# Fitting a helical minibinder to a sigma factor

A protein surface that mixes acidic side chains, exposed hydrophobic groups and a proline-containing loop poses an awkward chemical problem. A partner has to displace water from the greasy parts while compensating every polar group it covers, all from one fold. Here that surface belonged to a sigma-70 family RNA polymerase sigma factor from a Saprospiraceae bacterium, and the partner was an 84-residue minibinder.

The target sequence: MKPEELEALDLLRQEFKLEFAADPDLNQIIEQLADQVAYYLEHKPDLLFSYFYRMDIDEQDVAHVLNFPQEEPVNILLAKMIFYRQVARAQTKLHYRQSPIEWDFQDDPYSS

The starting binder: GLSLEEQVESRARLYNQLRSLARARIARRAAAGEDEDEEEELAAAERRLYRVAVRGFRIIKKQLGISDEEFEEMLRRFRERISQ

Here is the predicted structure of the unmutated complex.
């Protein structure tokens, strides 16, 4: 897996309590994440929608998936949106790690 | 936007999809020996999903200014569609 995908997986494992054997493929990641998305839609929908907001996931895309028929199950589509959004965030973060001023402020706000 | 009937149909489709996923999850747990009462767990999941759906309809009622009578008719049609 690419570095940005590994970082996204690490963050999502903590957020969604995903459990894998060593070295899961992307399909396994999406499927477990999708199971968690379905669980949150049933039990804790407010937390899931708050998460979409914090991740800057386009609310119109979420609304479209939830309100219109789709070729894939809703939980799979939402899981893909979450995963690839997190990959994009990780990719941006890794890209800007070579900018010491911004990285220093973000990584350790209490460091002198 | 969606008409009232389209909103009922859309939300019923979402409910049925989520119910199917909950049923699959419950069956996997039972096959793993983690649960002895699949019917009761499914009924509980259906009740939770119904409450989530009703909450969504209340938000729509408030945002669109739907009358109490129209809201109750919307819920009645929703209940009919999820029984199929």
């Amino acid at each position: 897996m690419k570095p940005e995908e590994l970082e996204a997986l690490d963050l999502l494992r903590q957020e969604f309590k995903l459990e894998f054997a060593a070295d899961p493929d992307l399909n396994q990641i999406i499927e477990q994440l999708a199971d968690q998305v379905a669980y949150y839609l049933e039990h804790k929908p407010d937390l899931l929608f708050s998460y979409f907001y914090r991740m800057d996931i386009d609310e119109q895309d979420v609304a479209h998936v939830l309100n219109f028929p789709q070729e894939e199950p809703v939980n799979i589509l939402l899981a893909k949106m979450i995963f690839y959004r997190q990959v994009a965030r990780a990719q941006t973060k890794l890209h800007y790690r070579q900018s010491p001023i911004e990285w220093d402020f973000q990584d350790d706000p209490y460091s002198s | 936007g969606l008409s009232l009937e389209e909103q009922v149909e859309s939300r019923a489709r979402l409910y049925n999809q989520l119910r199917s996923l909950a049923r699959a999850r419950i069956a996997r747990r039972a096959a793993a020996g983690e649960d002895e009462d699949e019917e009761e767990e499914l009924a509980a999941a259906e009740r939770r999903l119904y409450r989530v759906a009703v909450r969504g309809f209340r938000i729509i009622k408030k945002q669109l200014g739907i009358s109490d009578e129209e809201f109750e008719e919307m819920l009645r049609r929703f209940r009919e569609r999820i029984s199929q």

Every structure and binding outcome was computed, and none was measured. Each mutant was made from the working design, meaning the best one up to that point, and compared with it. Residues belong to the binder unless identified as the target's.

## The two helices and the N-terminal loop

The first mutant changed Leu18 to Ala in the first helix, and predicted binding was weaker. Neither it nor the starting binder could be placed reliably on the target, so the loss of hydrophobic bulk could not be tied to any contact.

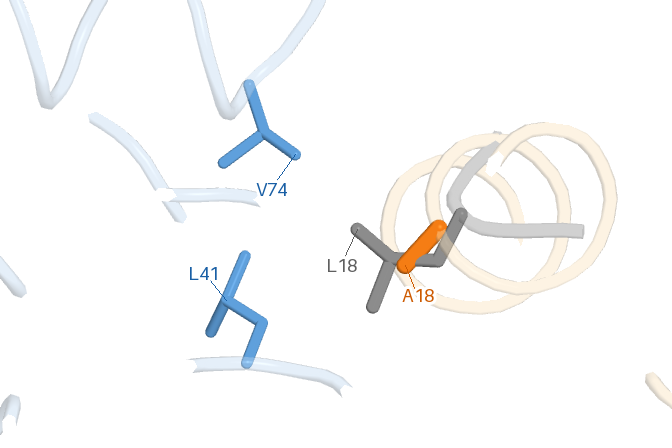
Leu18 to Ala, with the old side chain in gray, the new one in orange, and target residues Leu41 and Val74 in blue. These views use one predicted model apiece and draw its polar contacts as dashes; the description keeps to bonds found in a majority of the models.

The next combined Leu2 to Phe in the N-terminal loop, Arg25 to Glu in the first helix and Ala45 to Ser in the second. It ranked lower. With the binding geometry still uncertain, the effects of the new ring, reversed charge and added hydroxyl could not be separated.

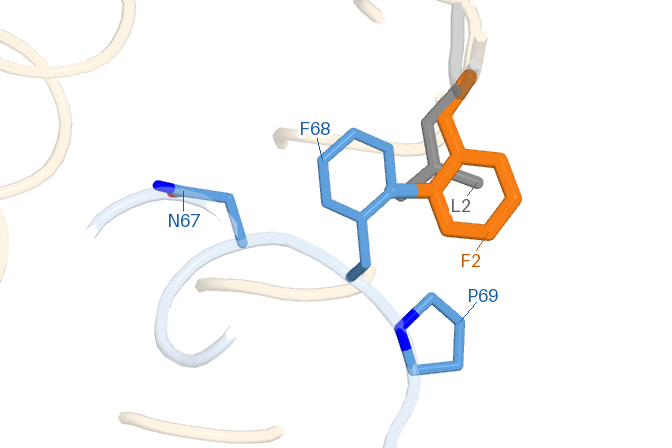
Leu2 to Phe in superimposed binders, with target residues Asn67, Phe68 and Pro69.

Gln17 to Asn, Leu21 to Phe and Arg28 to Ala, all in the first helix, left predicted affinity about the same. A shorter amide, a larger hydrophobe and one less charge produced no well-defined complex, and the starting binder remained the working design.

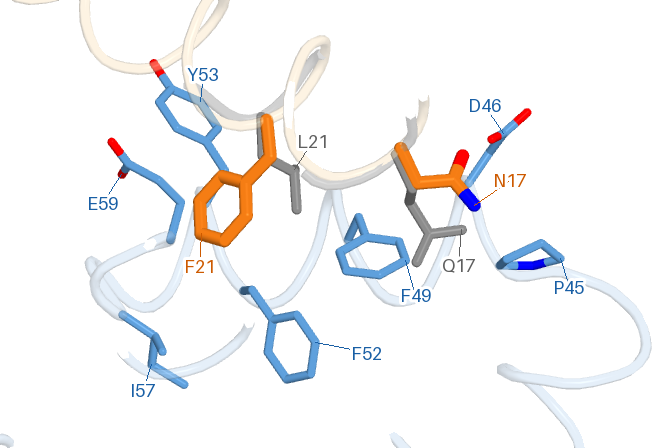
Leu21 to Phe and Gln17 to Asn in superimposed binders, with target residues including Phe49, Phe52 and Tyr53.

With Arg13 to Asn, Arg25 to Glu and Arg28 to Glu, the binder was predicted to bind worse. Its first helix became considerably more negative, which may have suited this acid-rich target poorly, although there were no dependable contacts to support that inference.

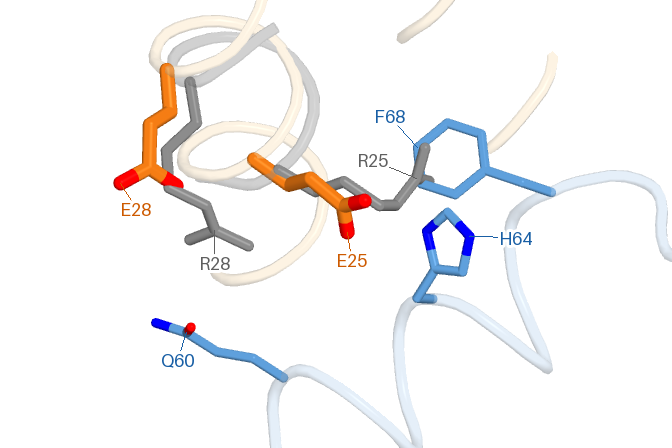
Arg25 to Glu and Arg28 to Glu in superimposed binders, with target residues Gln60, His64 and Phe68.

On the second helix, Arg55 to His decreased predicted affinity. A long cation gave way to a shorter, mostly neutral ring, but the docking remained too uncertain to explain the result.

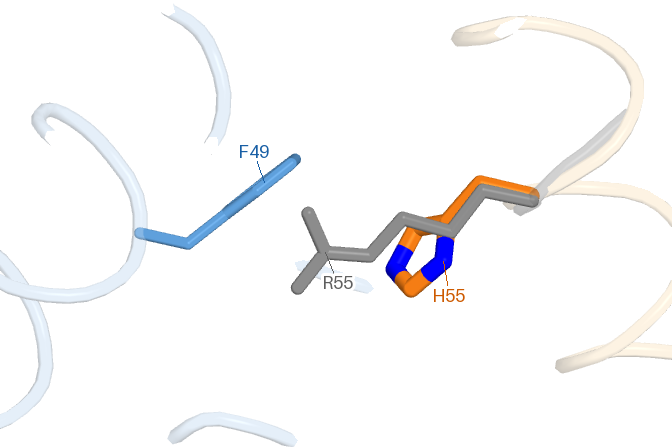
Arg55 to His in superimposed binders, with target residue Phe49.

Near the start of the first helix, Ser10 to Asn made predicted binding stronger. The binder now took up a well-defined position, with Asn10 resting against the target's Asn67 and hydrogen bonding to its backbone. Asparagine reaches farther than serine and carries both a donor and an acceptor, which plausibly let it meet that backbone. This mutant became the working design.

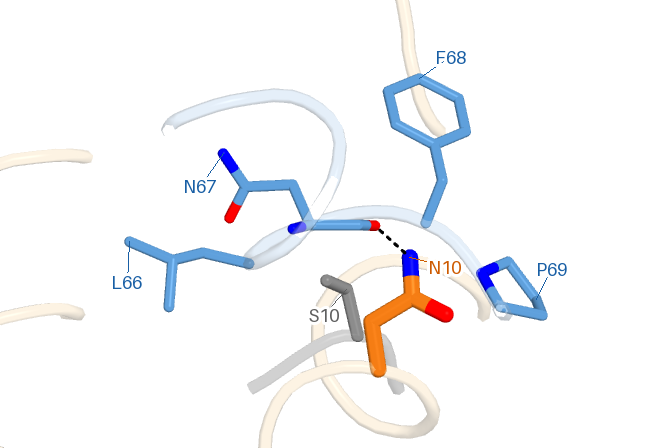
Ser10 to Asn, with target residues Leu66, Asn67, Phe68 and Pro69.

## Around the target's Leu41 and Glu42

Leu18 to Phe in the first helix came with Arg48 to Lys and Arg55 to His in the second, and the modelled interface deteriorated sharply. In the working design, Leu18 lay against the target's Ala38 and Leu41. Arg48 formed a salt bridge with target Glu42 and a hydrogen bond with target His43, while Arg55 paired with target Asp46. The mutant had no reliable placement. Because hydrophobic shape and charge pairing changed together, no one substitution could be blamed.

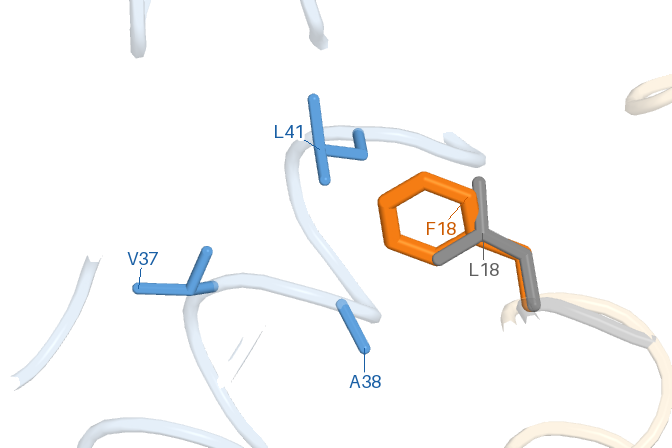
Leu18 to Phe in superimposed binders, with target residues Val37, Ala38 and Leu41.

Changing only Leu49 to Ala, in the second helix, made predicted binding much weaker. Leu49 had leaned on the target's Glu42, and with alanine the complex became ill-defined. Glutamate has a hydrocarbon stem beneath its charge, and leucine may have covered it in a way that a methyl group could not.

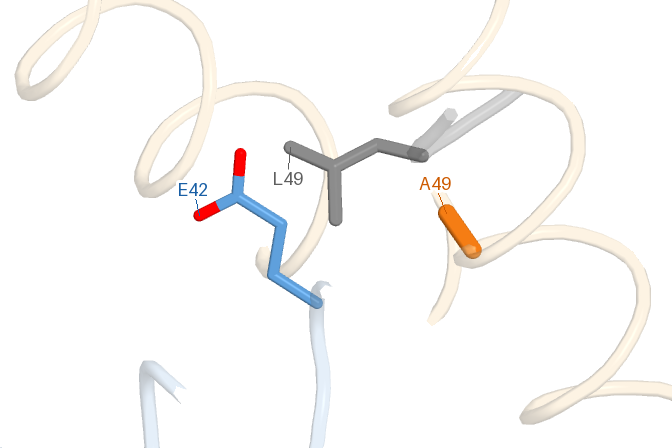
Leu49 to Ala, with target residue Glu42.

## Around the target's Leu66 and the adjoining loop

A second-helix mutant carried Ala45 to Ser, Gly56 to Ile and Ile60 to Arg. Predicted affinity increased greatly. Ala45 had only grazed the target's Glu42, whereas Ser45 hydrogen bonded to it. Neither Gly56 nor Ile60 had made a consistent contact, but Ile56 now met target Leu66, and Arg60 lay along target Asn67 and Phe68. Elsewhere, Arg11 gained a hydrogen bond to the backbone of target Leu66, and Val52 settled against target Leu41.

The helix seemed to have engaged both ends of the site, and replacing glycine may also have steadied it. The credit belonged to the set, especially as Ser45 had already appeared in a lower-ranking combination. All three substitutions entered the working design.

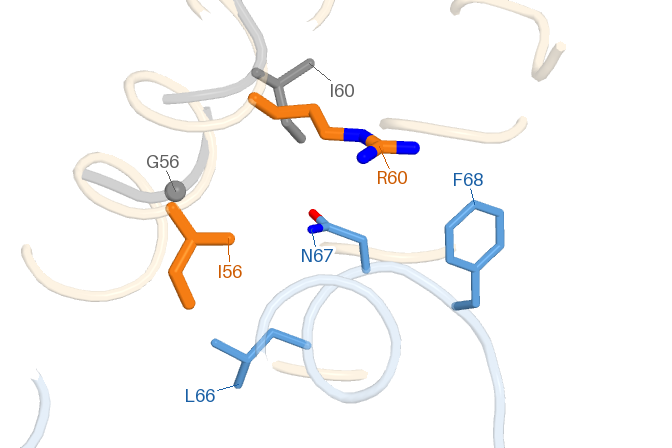
Ile60 to Arg and Gly56 to Ile in superimposed binders, with target residues Leu66, Asn67 and Phe68.

Back on the first helix, a mutant with Asn10 to Tyr, Leu14 to Lys and Leu18 to Ile ranked far lower. Asn10 had bonded to the backbone of target Asn67 and touched target Pro69. Leu14 had covered the target's Leu66 and Val74, and Leu18 its Leu41. No clear binding arrangement survived. Removing the amide, bringing a charge to a hydrophobic patch and moving a side-chain branch closer to the backbone could each have contributed.

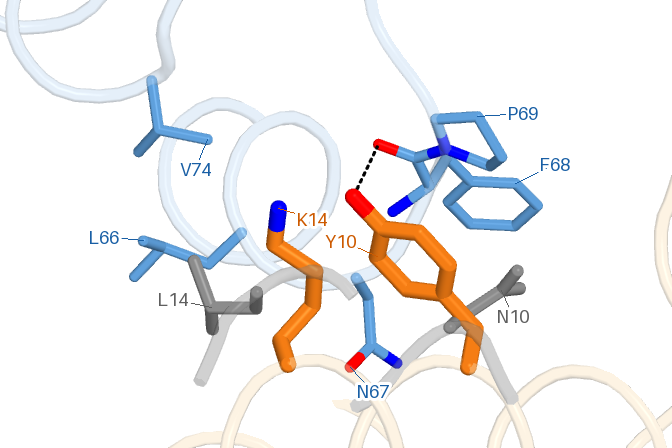
Asn10 to Tyr and Leu14 to Lys, with target residues including Leu66, Asn67, Pro69 and Val74.

## The ends of the site, at target Asp35 and Pro69

Farther along the first helix, Arg25 to Gln was predicted to bind much worse. Arg25 had hydrogen bonded to the backbone of the target's Asp35 and rested against its Tyr39, and the glutamine mutant could not be positioned with confidence. Glutamine can also donate hydrogen bonds, so arginine's reach, charge or flat guanidinium group probably mattered.

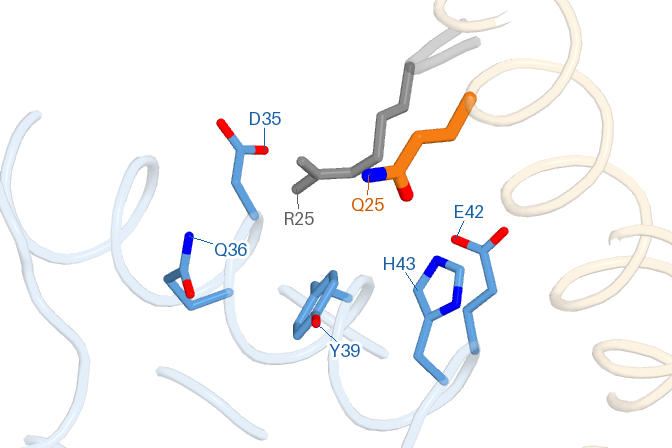
Arg25 to Gln, with target residues including Asp35, Gln36 and Tyr39.

Leu2 to Tyr, Arg13 to Leu and Leu18 to Tyr together caused a large decrease in predicted affinity. The original side chains had touched the target's Phe68, Pro69 and Leu41, respectively, and the mutant lacked a settled orientation. Tyrosine may have been too bulky or polar at position 18, but the accompanying substitutions left that unproven.

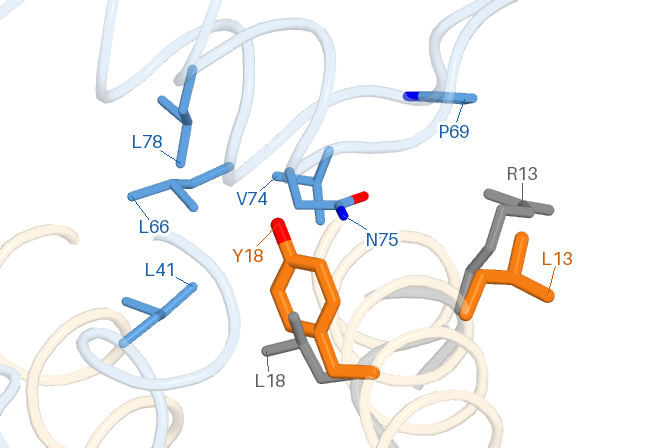
Leu18 to Tyr and Arg13 to Leu in superimposed binders, with target residues including Leu41, Pro69 and Val74.

Another mutant replaced arginines on both helices: Arg13 to Asp, Arg48 to Lys and Arg60 to Tyr. Predicted binding was essentially unchanged. Asp13 gave up the contact with target Pro69. Lys48 still lay against the target's Glu42 and His43 and kept the hydrogen bond to the histidine, but the salt bridge disappeared. Tyr60 covered target Ala63, Leu66 and Asn67, where arginine had covered Asn67 and Phe68.

Meanwhile, Val52 picked up target Glu42, and Leu64 reached target Asn67 and Phe68. The added packing may have offset the losses. These substitutions were not carried forward.

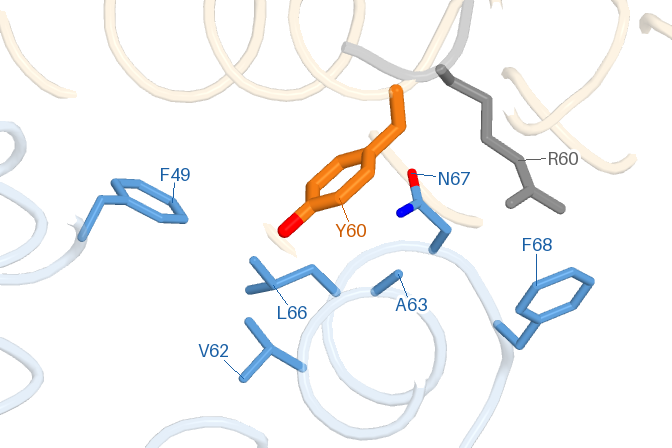
Arg60 to Tyr, with target residues including Ala63, Leu66, Asn67 and Phe68.

## The target's helical face, from Asp35 to Phe49

When Ser45 was changed to Arg in the second helix, the modelled interface deteriorated severely. Serine had hydrogen bonded to the target's Glu42, and arginine might seem a natural partner for that acid, yet no dependable complex emerged. Both alanine and serine had been accommodated here, which suggested that there was too little room for a long side chain.

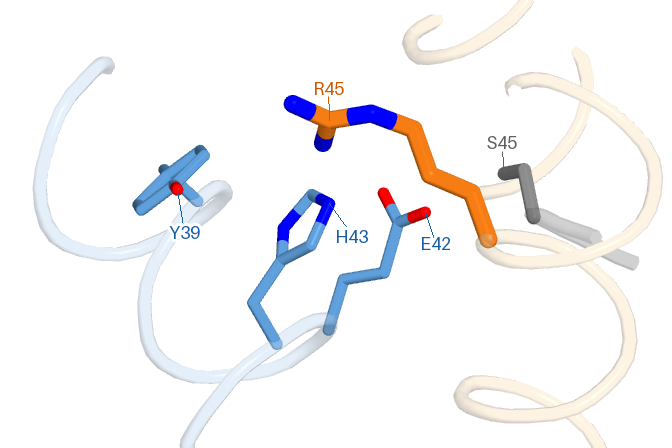
Ser45 to Arg in superimposed binders, with target residues Tyr39, Glu42 and His43.

Aromatic rings were introduced in the loop and both helices by Leu2 to Trp, Leu21 to Tyr and Arg48 to Tyr. This mutant ranked far lower. Leu2 had contacted target Phe68, Leu21 had contacted target Asn75, and Arg48 had engaged target Glu42 and His43. Afterwards the binder's placement was uncertain. Tyrosine could not reproduce the salt bridge, but the Lys48 mutant had managed without it, so crowding by one or more rings was also plausible.

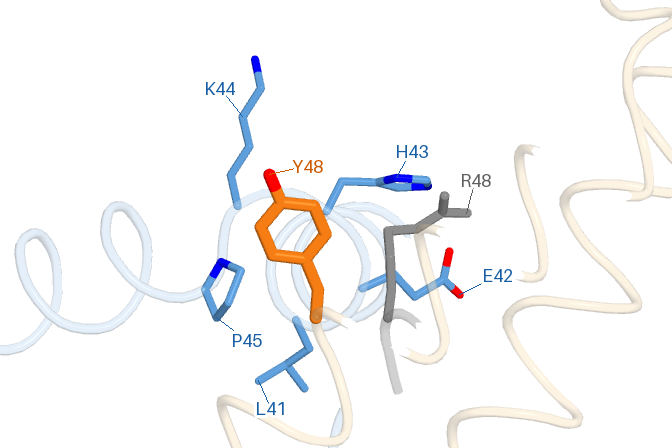
Arg48 to Tyr, with target residues including Glu42, His43 and Pro45.

Arg25 to Met, alone in the first helix, gave much weaker predicted binding. Methionine offered a flexible chain that might have lain against the target's Tyr39, but no donor for the backbone of its Asp35, and the docking became unreliable. Taken with the glutamine result, this suggested that neither a neutral polar group nor a hydrophobic chain could stand in for arginine.

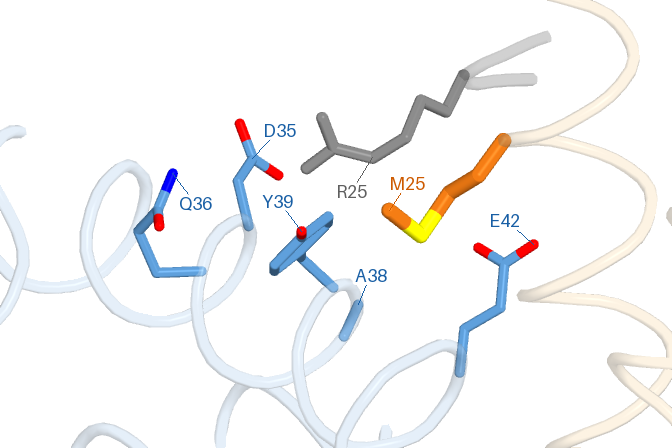
Arg25 to Met, with target residues including Asp35, Ala38 and Tyr39.

On the same helix, Leu18 to Lys decreased predicted affinity steeply. Leucine had made a hydrophobic contact with the target's Leu41, whereas lysine left no trustworthy geometry. Burying a charge there would probably be costly. Alanine had also ranked lower in the starting binder, consistent with a need for nonpolar bulk, although phenylalanine, isoleucine and tyrosine had appeared only in unfavorable combinations and could not be judged separately.

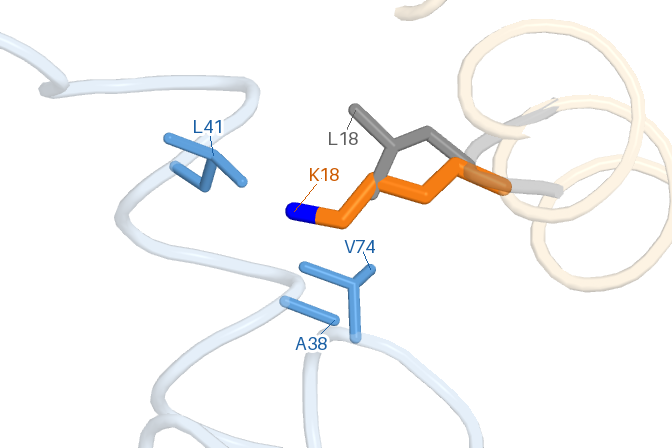
Leu18 to Lys in superimposed binders, with target residues Ala38, Leu41 and Val74.

Leu21 to Ile in the first helix was joined by Leu49 to Ser and Arg55 to Thr in the second. The mutant was predicted to bind far worse. The leucines had met the target's Asn75 and Glu42, respectively, while Arg55 had formed a salt bridge with its Asp46 and lain against its Phe49. The new complex was poorly defined. Shrinking Leu49 had already been costly by itself, and threonine lacked arginine's charge and length, but the share due to each substitution was unknown.

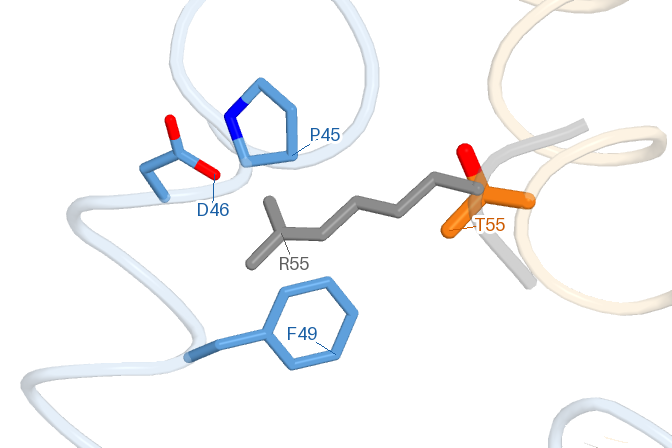
Arg55 to Thr, with target residues Pro45, Asp46 and Phe49.

## The target's Pro69

In the first helix, Arg13 to Phe made predicted binding stronger. Both side chains rested against Pro69 in the target's loop, so no new partner explained the gain. Aromatic faces often associate favorably with proline rings, and phenylalanine may have made a better version of the same contact with less flexibility to lose. Phe13 was kept in the working design.

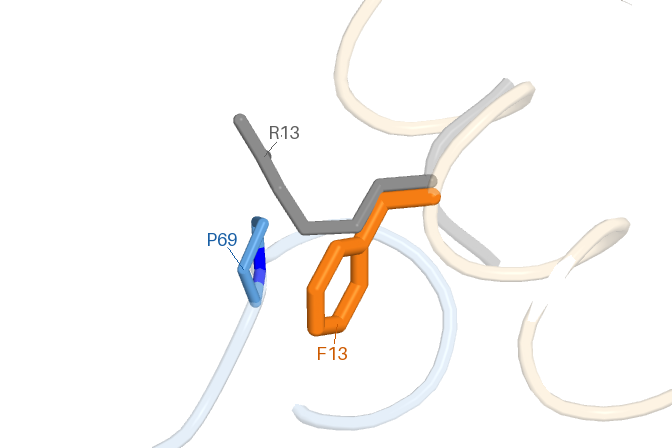
Arg13 to Phe, with target residue Pro69.

## The whole interface

The best design overall carried Ser10 to Asn, Arg13 to Phe, Ala45 to Ser, Gly56 to Ile and Ile60 to Arg. It ranked far higher than the starting binder, and its interface was modelled with confidence.

Its sequence: GLSLEEQVENRAFLYNQLRSLARARIARRAAAGEDEDEEEELAASERRLYRVAVRIFRIRKKQLGISDEEFEEMLRRFRERISQ

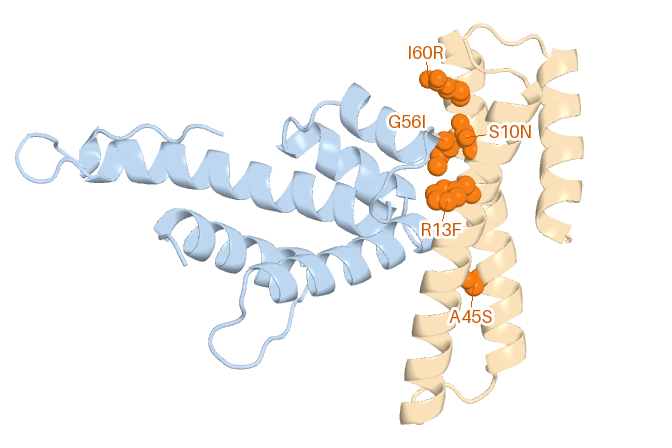
The final complex, with the target in pale blue, the binder in pale orange and side chains that differ from the start as orange spheres.

Around the target's loop, the predictions favored backbone hydrogen bonds surrounded by hydrophobic packing. The clearest evidence was for an amide at binder position 10, reaching the backbone of target Asn67, and an aromatic ring at position 13, against target Pro69. Arg11 and Gln17 added hydrogen bonds to the target backbone at Leu66 and Val74, while Leu14 covered those same residues. Ile56 and Arg60 extended the packing, though they were favored only as a set with Ser45, and position 60 accepted tyrosine in one combination.

Along the target's helical face, the predictions favored leucines at binder positions 18 and 49, against target Leu41 and Glu42, and a small side chain such as serine at 45. They favored arginine at 25, spanning target Asp35 and Tyr39. Arg48 and Arg55 supplied salt bridges to target Glu42 and Asp46, although the value of those bridges was never isolated.

The changes to avoid, according to the predictions, were shortening those two leucines, putting lysine at 18, crowding position 45 and trading Arg25 for a neutral side chain. Even on this acidic surface, they favored positive charge only where the side chain also appeared to fit.